Reviewing a nanobody against a mycobacterial DUF732 domain-containing protein

The target is a DUF732 domain-containing protein from Mycobacteriaceae, possibly a single domain of it.

Target sequence: MKVMGAGFAALGGILFAFAPAANAETIDELLVDSPFARERPIVSGLKDQGYGYLDYEIVNMAWDRTCWLFGGAHGASEIAVNDAKRELADLRFTPAEADAIIGIALDVHGQRGIESCP

Starting nanobody, with both chains numbered sequentially from the first residue shown: QVQLVESGGGSVQAGGSLRLSCAASGSTEIFYYMGWYRQAPGKQRELVAAIKLNGYAEYADFVKGRFTISRDNAKNTVYLQMNSLKPEDTAVYYCKAFGAGITGASKFYRYWGQGTQVTVSS

The predicted pose of the binder on its target:
């Protein structure tokens, strides 16, 4: 079975069929194919919580944005958390998925002096 | 309409260097993530390196230290400098780009290049 691209159905479905099935690579697929990603808190955390089905590239973008919000002048304040929730909803994460991402980001941010979320 | 065009592949002796380029044409998209994958005969495709819009780079363990990924956002181009090449680096190398649509983050775009052959002789 071929994986069709989201949103824009290829006319006849053949254009994206040249890309391997990992075109929409999930976290679970990434851990098999790219062991360096195991060390990232967002990857291991989402896998452990049962969210390995999420698309890695979308998760990676969401992670960068959430961690950027928490690294600002307000830190991981209620304002930054609410902003992250809004942005993750805009990215079509369910509330449960968004809460998982935010929770992992809060855990990573929780030490003063940790600057980036790898 | 968007095309990723790889260049810089070819044949080299072990220990040599190559520089791959991938230019995105026909795009007004912001690419949050650009990268290189490779596939050797009889093997699964694997991530080699990827670089975010802000310049943060990720590398597979097998190429760390030998390859350097970079991007030129003004040219919408990603590069892979490949040094100290080994015969096991022989593969077709594919460029990939990922981004969100101008009108909102709810529409995502993924593009693949056609691939460029890299052959490293022992």
């Amino acid at each position: 079975m071929k994986v069709m691209g989201a949103g824009f159905a290829a006319l006849g479905g053949i254009l994206f069929a040249f890309a391997p099935a990992a075109n929409a690579e999930t976290i679970d697929e990434l851990l098999v194919d790219s062991p360096f990603a195991r060390e990232r808190p967002i990857v291991s955390g989402l896998k452990d919580q049962g969210y390995g089905y999420l698309d890695y590239e979308i998760v990676n973008m969401a992670w960068d944005r959430t961690c950027w919000l928490f690294g600002g002048a307000h830190g991981a304040s209620e304002i930054a958390v609410n902003d992250a929730k809004r942005e993750l909803a805009d990215l079509r994460f369910t509330p449960a998925e968004a809460d998982a991402i935010i929770g992992i980001a809060l855990d990573v941010h929780g030490q003063r002096g940790i600057e980036s979320c790898p | 309409q968007v095309q990723l065009v790889e260049s810089g592949g070819g044949s080299v002796q072990a220990g040599g260097s190559l520089r791959l380029s991938c230019a995105a044409s026909g795009s007004t998209e912001i690419f949050y993530y650009m990268g290189w994958y490779r596939q050797a005969p009889g093997k699964q495709r694997e991530l080699v390196a990827a670089i975010k819009l802000n310049g943060y780079a990720e590398y597979a363990d097998f190429v760390k230290g030998r390859f350097t990924i970079s991007r030129d956002n003004a040219k919408n181009t990603v590069y892979l400098q490949m040094n100290s090449l080994k015969p096991e680096d022989t593969a077709v190398y594919y460029c990939k780009a990922f981004g969100a649509g101008i009108t909102g983050a709810s529409k995502f775009y993924r593009y693949w290049g056609q691939g460029t052959q890299v052959t490293v002789s022992s």

Every structure and every outcome below is computed by a model, and none has been checked at the bench.

Trial 1 makes one swap in CDR1 of the starting nanobody, p.Ile30Arg. It is predicted to be beneficial, by a plain margin, and becomes the working design. Neither the old isoleucine nor the new arginine holds a steady contact with the target. The modelled pose does shift: the binder's Ala100 now packs against the target's Met61, while the binder's Leu47 loses its contact with the target's Phe36. One gain and one loss don't explain the result. Exchanging an exposed greasy side chain for a charged one may suit this edge of the binder, but that is only a guess.

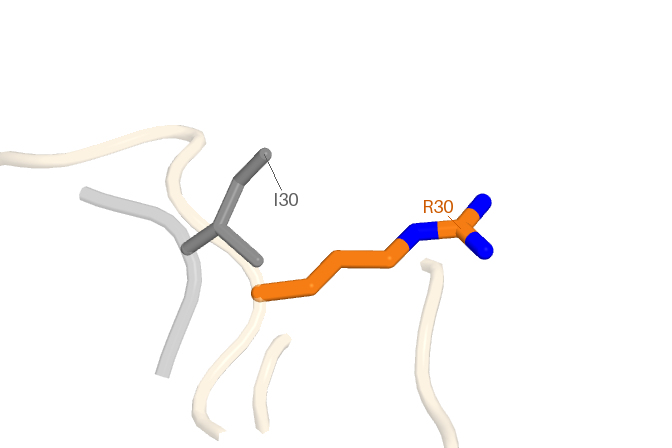
Close-up of p.Ile30Arg with the old side chain in gray and the new one in orange; target residues are shown in blue where drawn, and none is close enough to appear here. The close-ups each come from a single predicted structure, whose polar contacts are dashed; the text counts only contacts that most of the models share.

Trial 2 takes two CDR3 positions together, p.Phe98Glu and p.Arg110Tyr. The pair is predicted to be strongly deleterious, and the working design stays as it was. Before the swaps, Phe98 lies against the target's Glu57, Ile58 and Met61, and Arg110 forms salt bridges with the target's Asp55 and Glu57. Afterwards the model can't place the binder reliably, so there are no new contacts to compare. A likely reason is charge: the pair removes a positive side chain from an acidic patch and adds a negative one beside it.

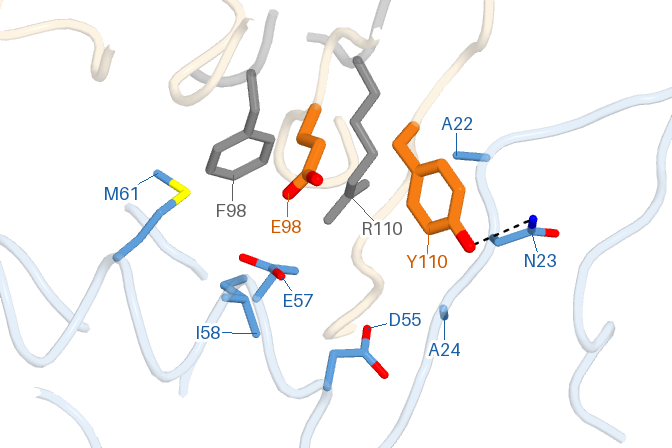
Close-up of p.Phe98Glu and p.Arg110Tyr, with target residues Asp55, Glu57, Ile58 and Met61 among those drawn.

Trial 3 combines p.Tyr56Met and p.Glu58Leu in CDR2 with p.Phe98Asn in CDR3. It comes out far behind the working design in the prediction, so nothing is carried forward. In the working design, Tyr56 packs on the target's Phe36. Glu58 also packs there, and its side chain hydrogen-bonds to the backbone of Phe36 and forms a salt bridge with the target's Arg40. Phe98 covers Glu57, Ile58 and Met61. The variant has no dependable pose. Leucine can't replace the charge of Glu58, which probably contributes, though the three swaps can't be separated.

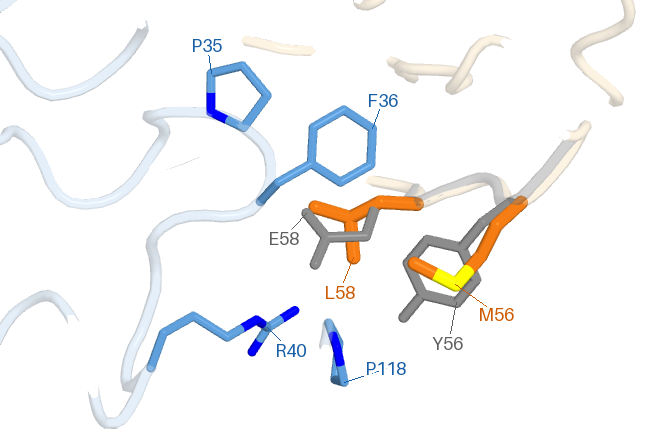
Close-up of p.Tyr56Met and p.Glu58Leu, the variant laid onto the earlier pose, with target residues Pro35, Phe36, Arg40 and Pro118.

Trial 4 brings p.Glu29Ser and p.Tyr33Arg in CDR1 together with p.Asn54Ser in CDR2. The modelled interaction gets much stronger, and all three swaps enter the working design. Tyr33 had packed on the target's Pro35, Phe36 and Glu57, with a hydrogen bond to Glu57. Arg33 instead forms salt bridges with Glu39 and Glu57, hydrogen-bonds to the target's Tyr56, and packs on Tyr56 and Asn60. Ser29 has no steady contact, and Ser54 only grazes Pro118. The pose shifts too, so Leu47 regains Phe36 while Arg110 loses its salt bridge with Glu57. Arginine's positive charge between two glutamates is the most obvious candidate for the gain, but this trial alone can't assign it.

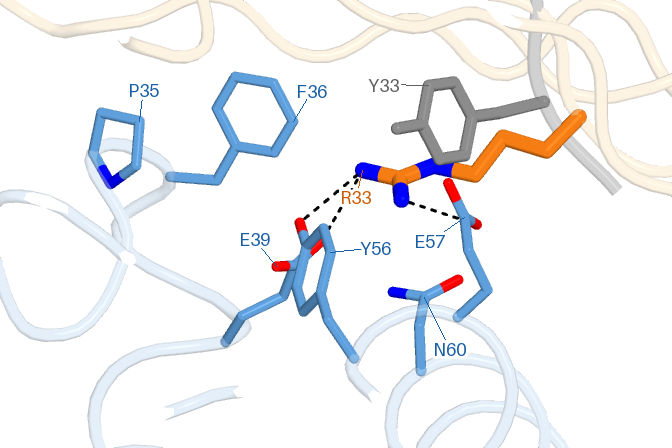
Close-up of p.Tyr33Arg, with target residues Pro35, Phe36, Glu39, Tyr56, Glu57 and Asn60.

Trial 5 tests a single CDR3 swap, p.Phe98Ile. It is predicted to be strongly deleterious, and the working design is kept. Phe98 packs on the target's Glu57 and Met61; Ile98 keeps only Glu57. Nearby, the binder's Phe108 picks up Met61 but gives up Leu91. Isoleucine is still hydrophobic, so greasiness alone seems not to be enough here. The smaller, non-aromatic side chain probably fills the site less well.

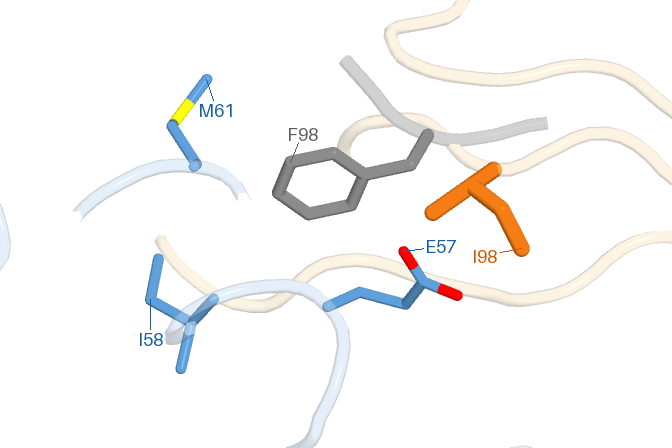
Close-up of p.Phe98Ile, with target residues Glu57, Ile58 and Met61.

Trial 6 pairs p.Lys52Tyr in CDR2 with p.Ala105Gly in CDR3. The pair falls plainly behind in the prediction and is not adopted. Lys52 hydrogen-bonds to the target's Asn60 and forms a salt bridge with Asp64, despite lying near the like-charged Arg38. Tyr52 keeps the bond to Asn60 and packs on it, but being neutral it can't replace the salt bridge, a plausible cost. Gly105 makes only marginal contact with Asp90 and Leu91. As the pose shifts, Tyr32 gains contacts with Asn60 and Asp64, while Arg33 loses Glu39 and its hydrogen bond to Tyr56.

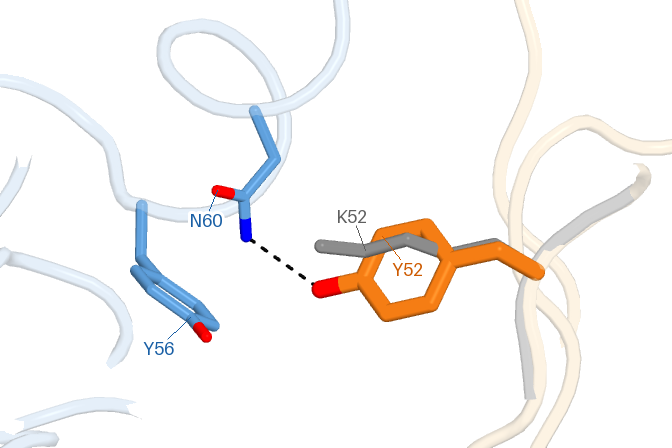
Close-up of p.Lys52Tyr, the old binder laid onto the new pose, with target residues Tyr56 and Asn60.

Trial 7 repeats p.Lys52Tyr and p.Ala105Gly and adds p.Gly104Pro in CDR3. The trio is again predicted to be deleterious, by a plain margin, leaving the working design unchanged. Tyr52 retains the hydrogen bond to Asn60 but not the salt bridge with Asp64, and Arg33 once more loses Glu39 and its bond to Tyr56. Neither Pro104 nor Gly105 has a steady target contact. The lost charge pairing at position 52 remains a reasonable explanation, and the proline brings no visible rescue.

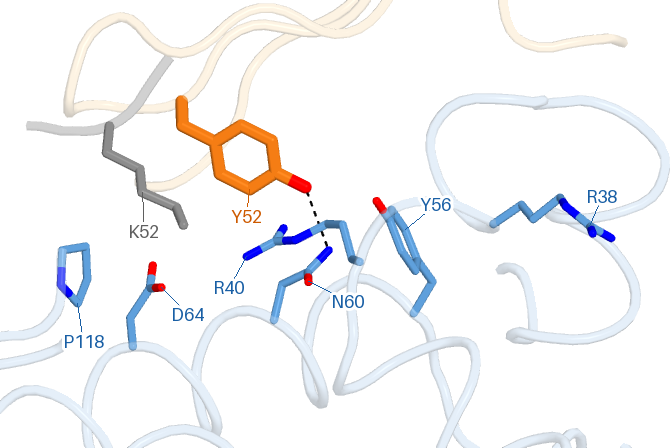
Close-up of p.Lys52Tyr in the trio, with target residues Arg38, Asn60, Asp64 and Pro118 among those drawn.

Trial 8 joins p.Tyr32Met in CDR1, p.Tyr56His in CDR2 and p.Phe98Asp in CDR3. The modelled interaction gets far weaker, and the working design stands. Tyr32 had packed on the target's Met61 and hydrogen-bonded to Asp64, Tyr56 had packed on Arg38 and Pro118, and Phe98 had covered Glu57 and Met61. No trustworthy pose remains to show what replaces them. Aspartate puts a negative charge where an aromatic ring sat near Glu57, which probably hurts, but the other two swaps may share the blame.

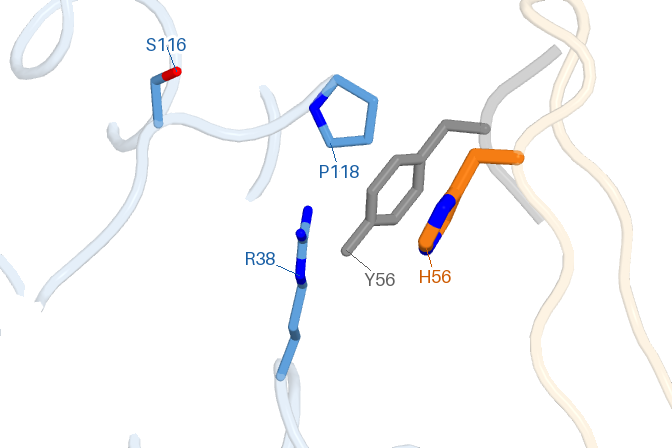
Close-up of p.Tyr56His, with target residues Arg38, Ser116 and Pro118.

Trial 9 makes one swap in CDR1, p.Arg33Tyr, restoring the starting residue. It is predicted to be plainly deleterious and is not kept. Tyr33 returns to packing on Pro35, Phe36 and Glu57 with a hydrogen bond to Glu57, while the salt bridges with Glu39 and Glu57 disappear. Leu47 also loses Phe36 as the pose shifts. Because only this residue changes, the trial supports a real role for Arg33 in the working design, most likely through its charge.

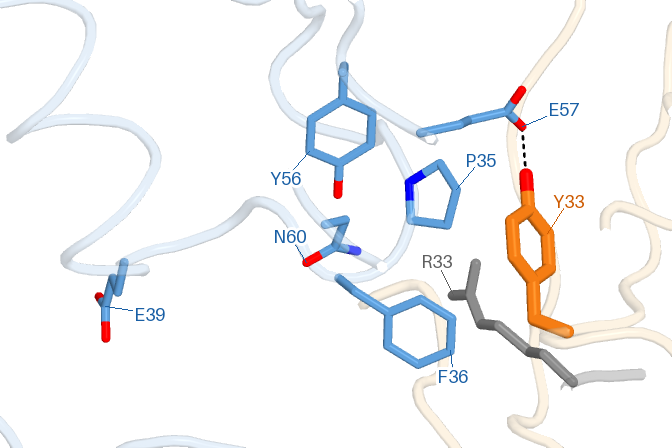
Close-up of p.Arg33Tyr, with target residues Pro35, Phe36, Glu39, Tyr56, Glu57 and Asn60.

Trial 10 revisits the same position with p.Arg33His. This swap comes out far behind in the prediction, and arginine stays. The model finds no reliable placement, so the fate of the contacts with Glu39, Tyr56, Glu57 and Asn60 can't be read. Histidine is shorter than arginine and largely uncharged at neutral pH, so it is probably a poor stand-in beside two glutamates.

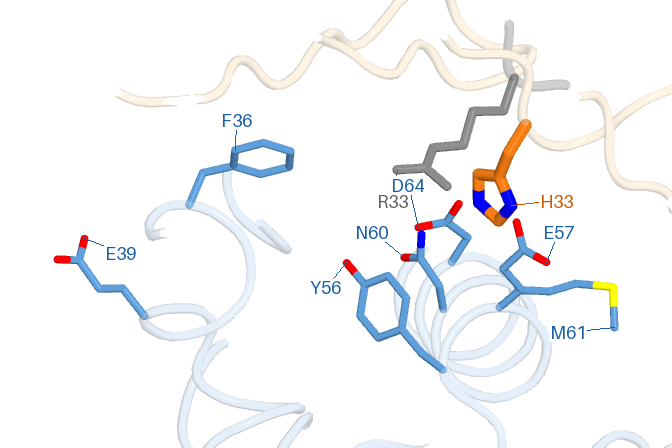
Close-up of p.Arg33His, with target residues Glu39, Tyr56, Glu57 and Asn60 among those drawn.

Trial 11 combines p.Arg33Thr in CDR1, p.Tyr59Ile in CDR2 and p.Phe108Val in CDR3. The set is predicted to be strongly deleterious and is dropped. Thr33 retains only a slight touch on Glu57. Val108 just reaches Ile58, where Phe108 had packed on both Ile58 and Leu91. Position 59 skims Pro35 and Phe36 before and after. Elsewhere, Lys52 loses its hydrogen bond to Asn60, and Glu58 its salt bridge with Arg38. Two smaller side chains at positions 33 and 108 plausibly leave the interface underfilled.

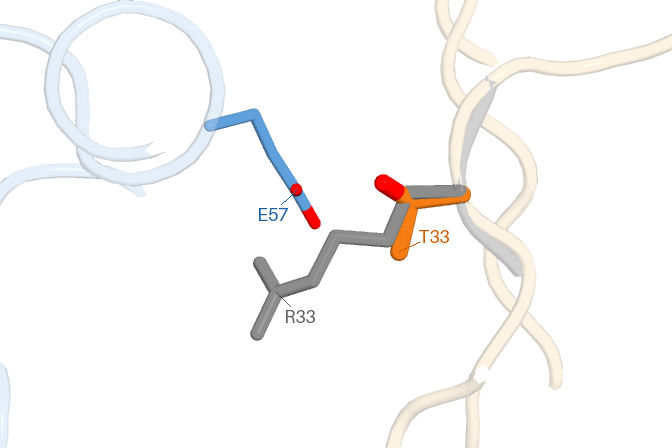
Close-up of p.Arg33Thr, the old binder laid onto the new pose, with target residue Glu57.

Trial 12 puts p.Ala50Phe and p.Tyr56Ile in CDR2 alongside p.Lys96Tyr in CDR3. It is predicted to be far worse than the working design, which carries on unchanged. Ala50 had packed on the target's Phe36, Tyr56 on Arg38 and Pro118, and Lys96 had formed salt bridges with Glu25 and Glu57. The variant's pose is too uncertain to compare. Losing the lysine's positive charge beside two glutamates is one likely cost, with the bulk added at position 50 another possibility.

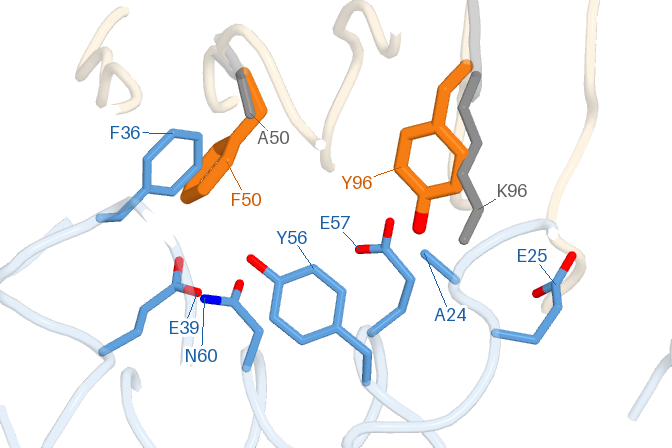
Close-up of p.Ala50Phe and p.Lys96Tyr, the variant laid onto the earlier pose, with target residues Glu25, Phe36 and Glu57 among those drawn.

Trial 13 swaps two CDR3 residues, p.Ile102Arg and p.Ser106Val. The pair is predicted to be beneficial, by a plain margin, and both swaps join the working design. Neither original residue had a steady target contact. Arg102 now comes within marginal reach of Asp90, and Val106 lightly touches Asp90, Leu91 and Arg92. Opposite charges at Arg102 and Asp90 may help, but the contacts are slight and the two swaps aren't separated.

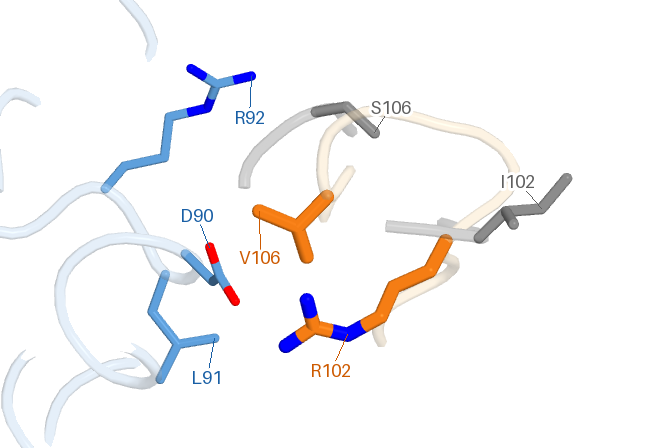
Close-up of p.Ile102Arg and p.Ser106Val, with target residues Asp90, Leu91 and Arg92.

Trial 14 groups p.Ala50Gly and p.Lys52Phe in CDR2 with p.Arg102Asp in CDR3. The modelled interaction becomes much weaker, so the working design is retained. Gly50 hardly meets Phe36. Phe52 still packs on Arg38, Asp64 and Pro118 but loses the hydrogen bond to Asn60 and the salt bridge with Asp64. Asp102 has no steady contact. Arg33 also stops packing on Tyr56 and Asn60. Phe52 preserves much of the packing, so the missing polar and charged contacts are the likelier problem at that position.

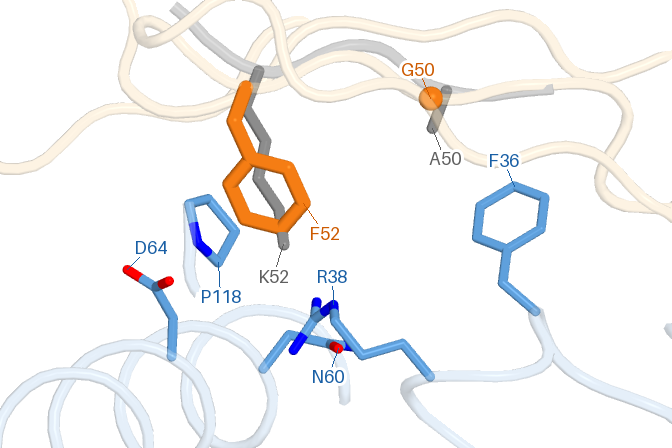
Close-up of p.Ala50Gly and p.Lys52Phe, with target residues Phe36, Arg38, Asn60, Asp64 and Pro118.

Trial 15 trims three loops at once: p.Tyr32Gly in CDR1, p.Ser54Pro in CDR2 and p.Ala100Gly in CDR3. It comes out far behind in the prediction and goes no further. Tyr32 had packed on Met61 and hydrogen-bonded to Asp64, and Ala100 had also packed on Met61; both glycines lose steady contact. Pro54 no longer grazes Pro118. Phe108 gains Met61, evidently without making up the difference. Glycine has no side chain to cover Met61, which probably matters most at position 32, where the larger residue is lost.

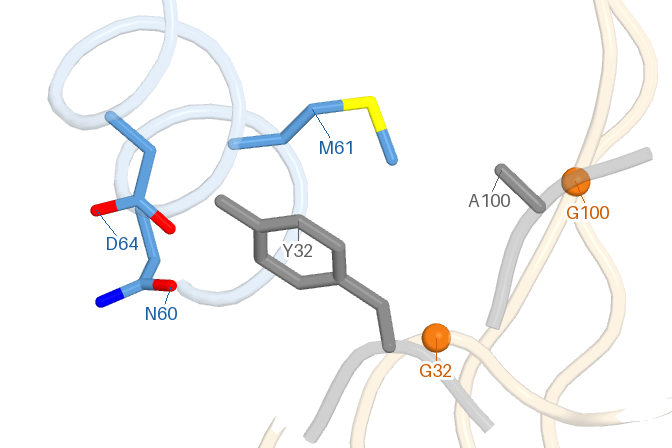
Close-up of p.Tyr32Gly and p.Ala100Gly, with target residues Asn60, Met61 and Asp64.

Trial 16 unites p.Lys52Tyr in CDR2 with p.Phe98Leu and p.Ala105Gly in CDR3. The combination is predicted to be strongly deleterious, and the working design remains in place. The binder settles in a different pose. Tyr52 packs on Asn60, Met61 and Asp64 but has no salt bridge, Leu98 keeps Glu57 and Met61 while losing Ile58, and Gly105 loses a faint touch on Arg92. Leucine is hydrophobic but not aromatic, perhaps a poorer fit at position 98, though the changed pose clouds any assignment.

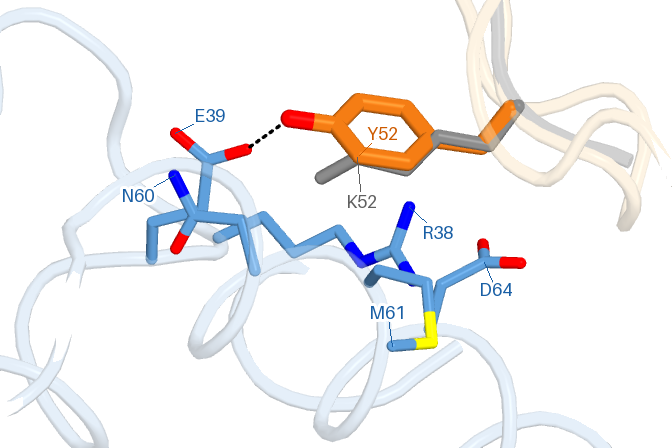
Close-up of p.Lys52Tyr, the old binder laid onto the new pose, with target residues Arg38, Glu39, Asn60, Met61 and Asp64.

Trial 17 sets p.Ser54Leu and p.Tyr56Phe in CDR2 beside p.Val106Lys in CDR3. The trio is predicted to be plainly deleterious and is left out. Lys106 packs on Asp90, yet Phe56 loses Arg38 and Pro118, and Leu54 loses its slight touch on Pro118. Lys52 also gives up its hydrogen bond to Asn60 and its packing on Pro118. The new contact at Asp90 apparently doesn't offset these losses. Phe56 keeps the ring but lacks tyrosine's polar hydroxyl, which may matter.

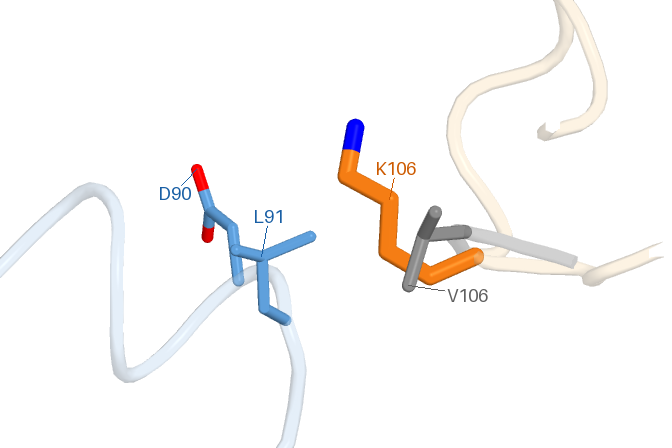
Close-up of p.Val106Lys, the old binder laid onto the new pose, with target residues Asp90 and Leu91.

The best design overall is therefore the one reached in trial 13, with Arg30, Ser29, Arg33, Ser54, Arg102 and Val106. It is predicted to be far better than the starting nanobody, with a confident modelled interface.

Final sequence: QVQLVESGGGSVQAGGSLRLSCAASGSTSRFYRMGWYRQAPGKQRELVAAIKLSGYAEYADFVKGRFTISRDNAKNTVYLQMNSLKPEDTAVYYCKAFGAGRTGAVKFYRYWGQGTQVTVSS

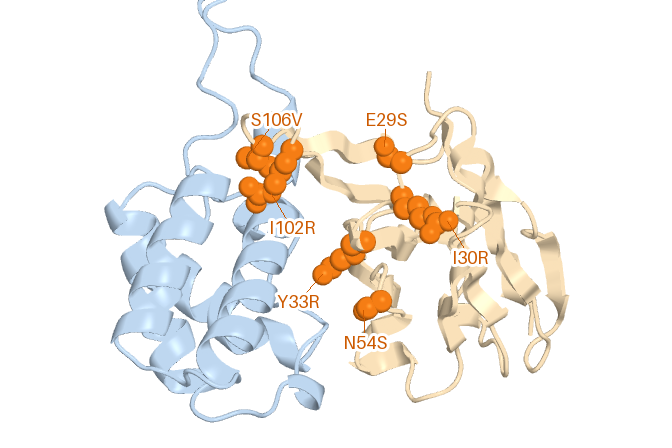
The whole final complex, with the target in pale blue, the binder in pale orange, and the side chains that differ from the start as orange spheres.

The predictions favor a binder that meets this target's acidic residues with positive charge and its hydrophobic ones with aromatic rings. Position 33 has the clearest case for arginine, facing Glu39 and Glu57: tyrosine and histidine each fall behind as lone swaps. Position 98 favors phenylalanine against Glu57, Ile58 and Met61. Isoleucine alone fails there, and sets containing leucine, asparagine or an acid also do badly.

The other lessons are less certain, because those swaps came in groups. Lysine looks worth keeping at 52, where it pairs with Asp64; every set with tyrosine or phenylalanine there loses ground. Lys96 and Arg110 appear to suit the acidic patch around Glu25, Asp55 and Glu57. Tyr32 and Phe108 supply rings near Met61, Ile58 and Leu91, and Tyr56 covers Arg38 and Pro118. Ala50 seems best left small but not reduced to glycine. Glu58 is harder to judge, since it packs on Phe36 but ends near the like-charged Glu39.

At the edges, arginine at 30 is favored without a contact to explain it, and Arg102 with Val106 is favored only as a pair. What to avoid is negative charge beside Glu57, shrinking the side chains that cover Met61, and giving up a salt bridge for packing alone.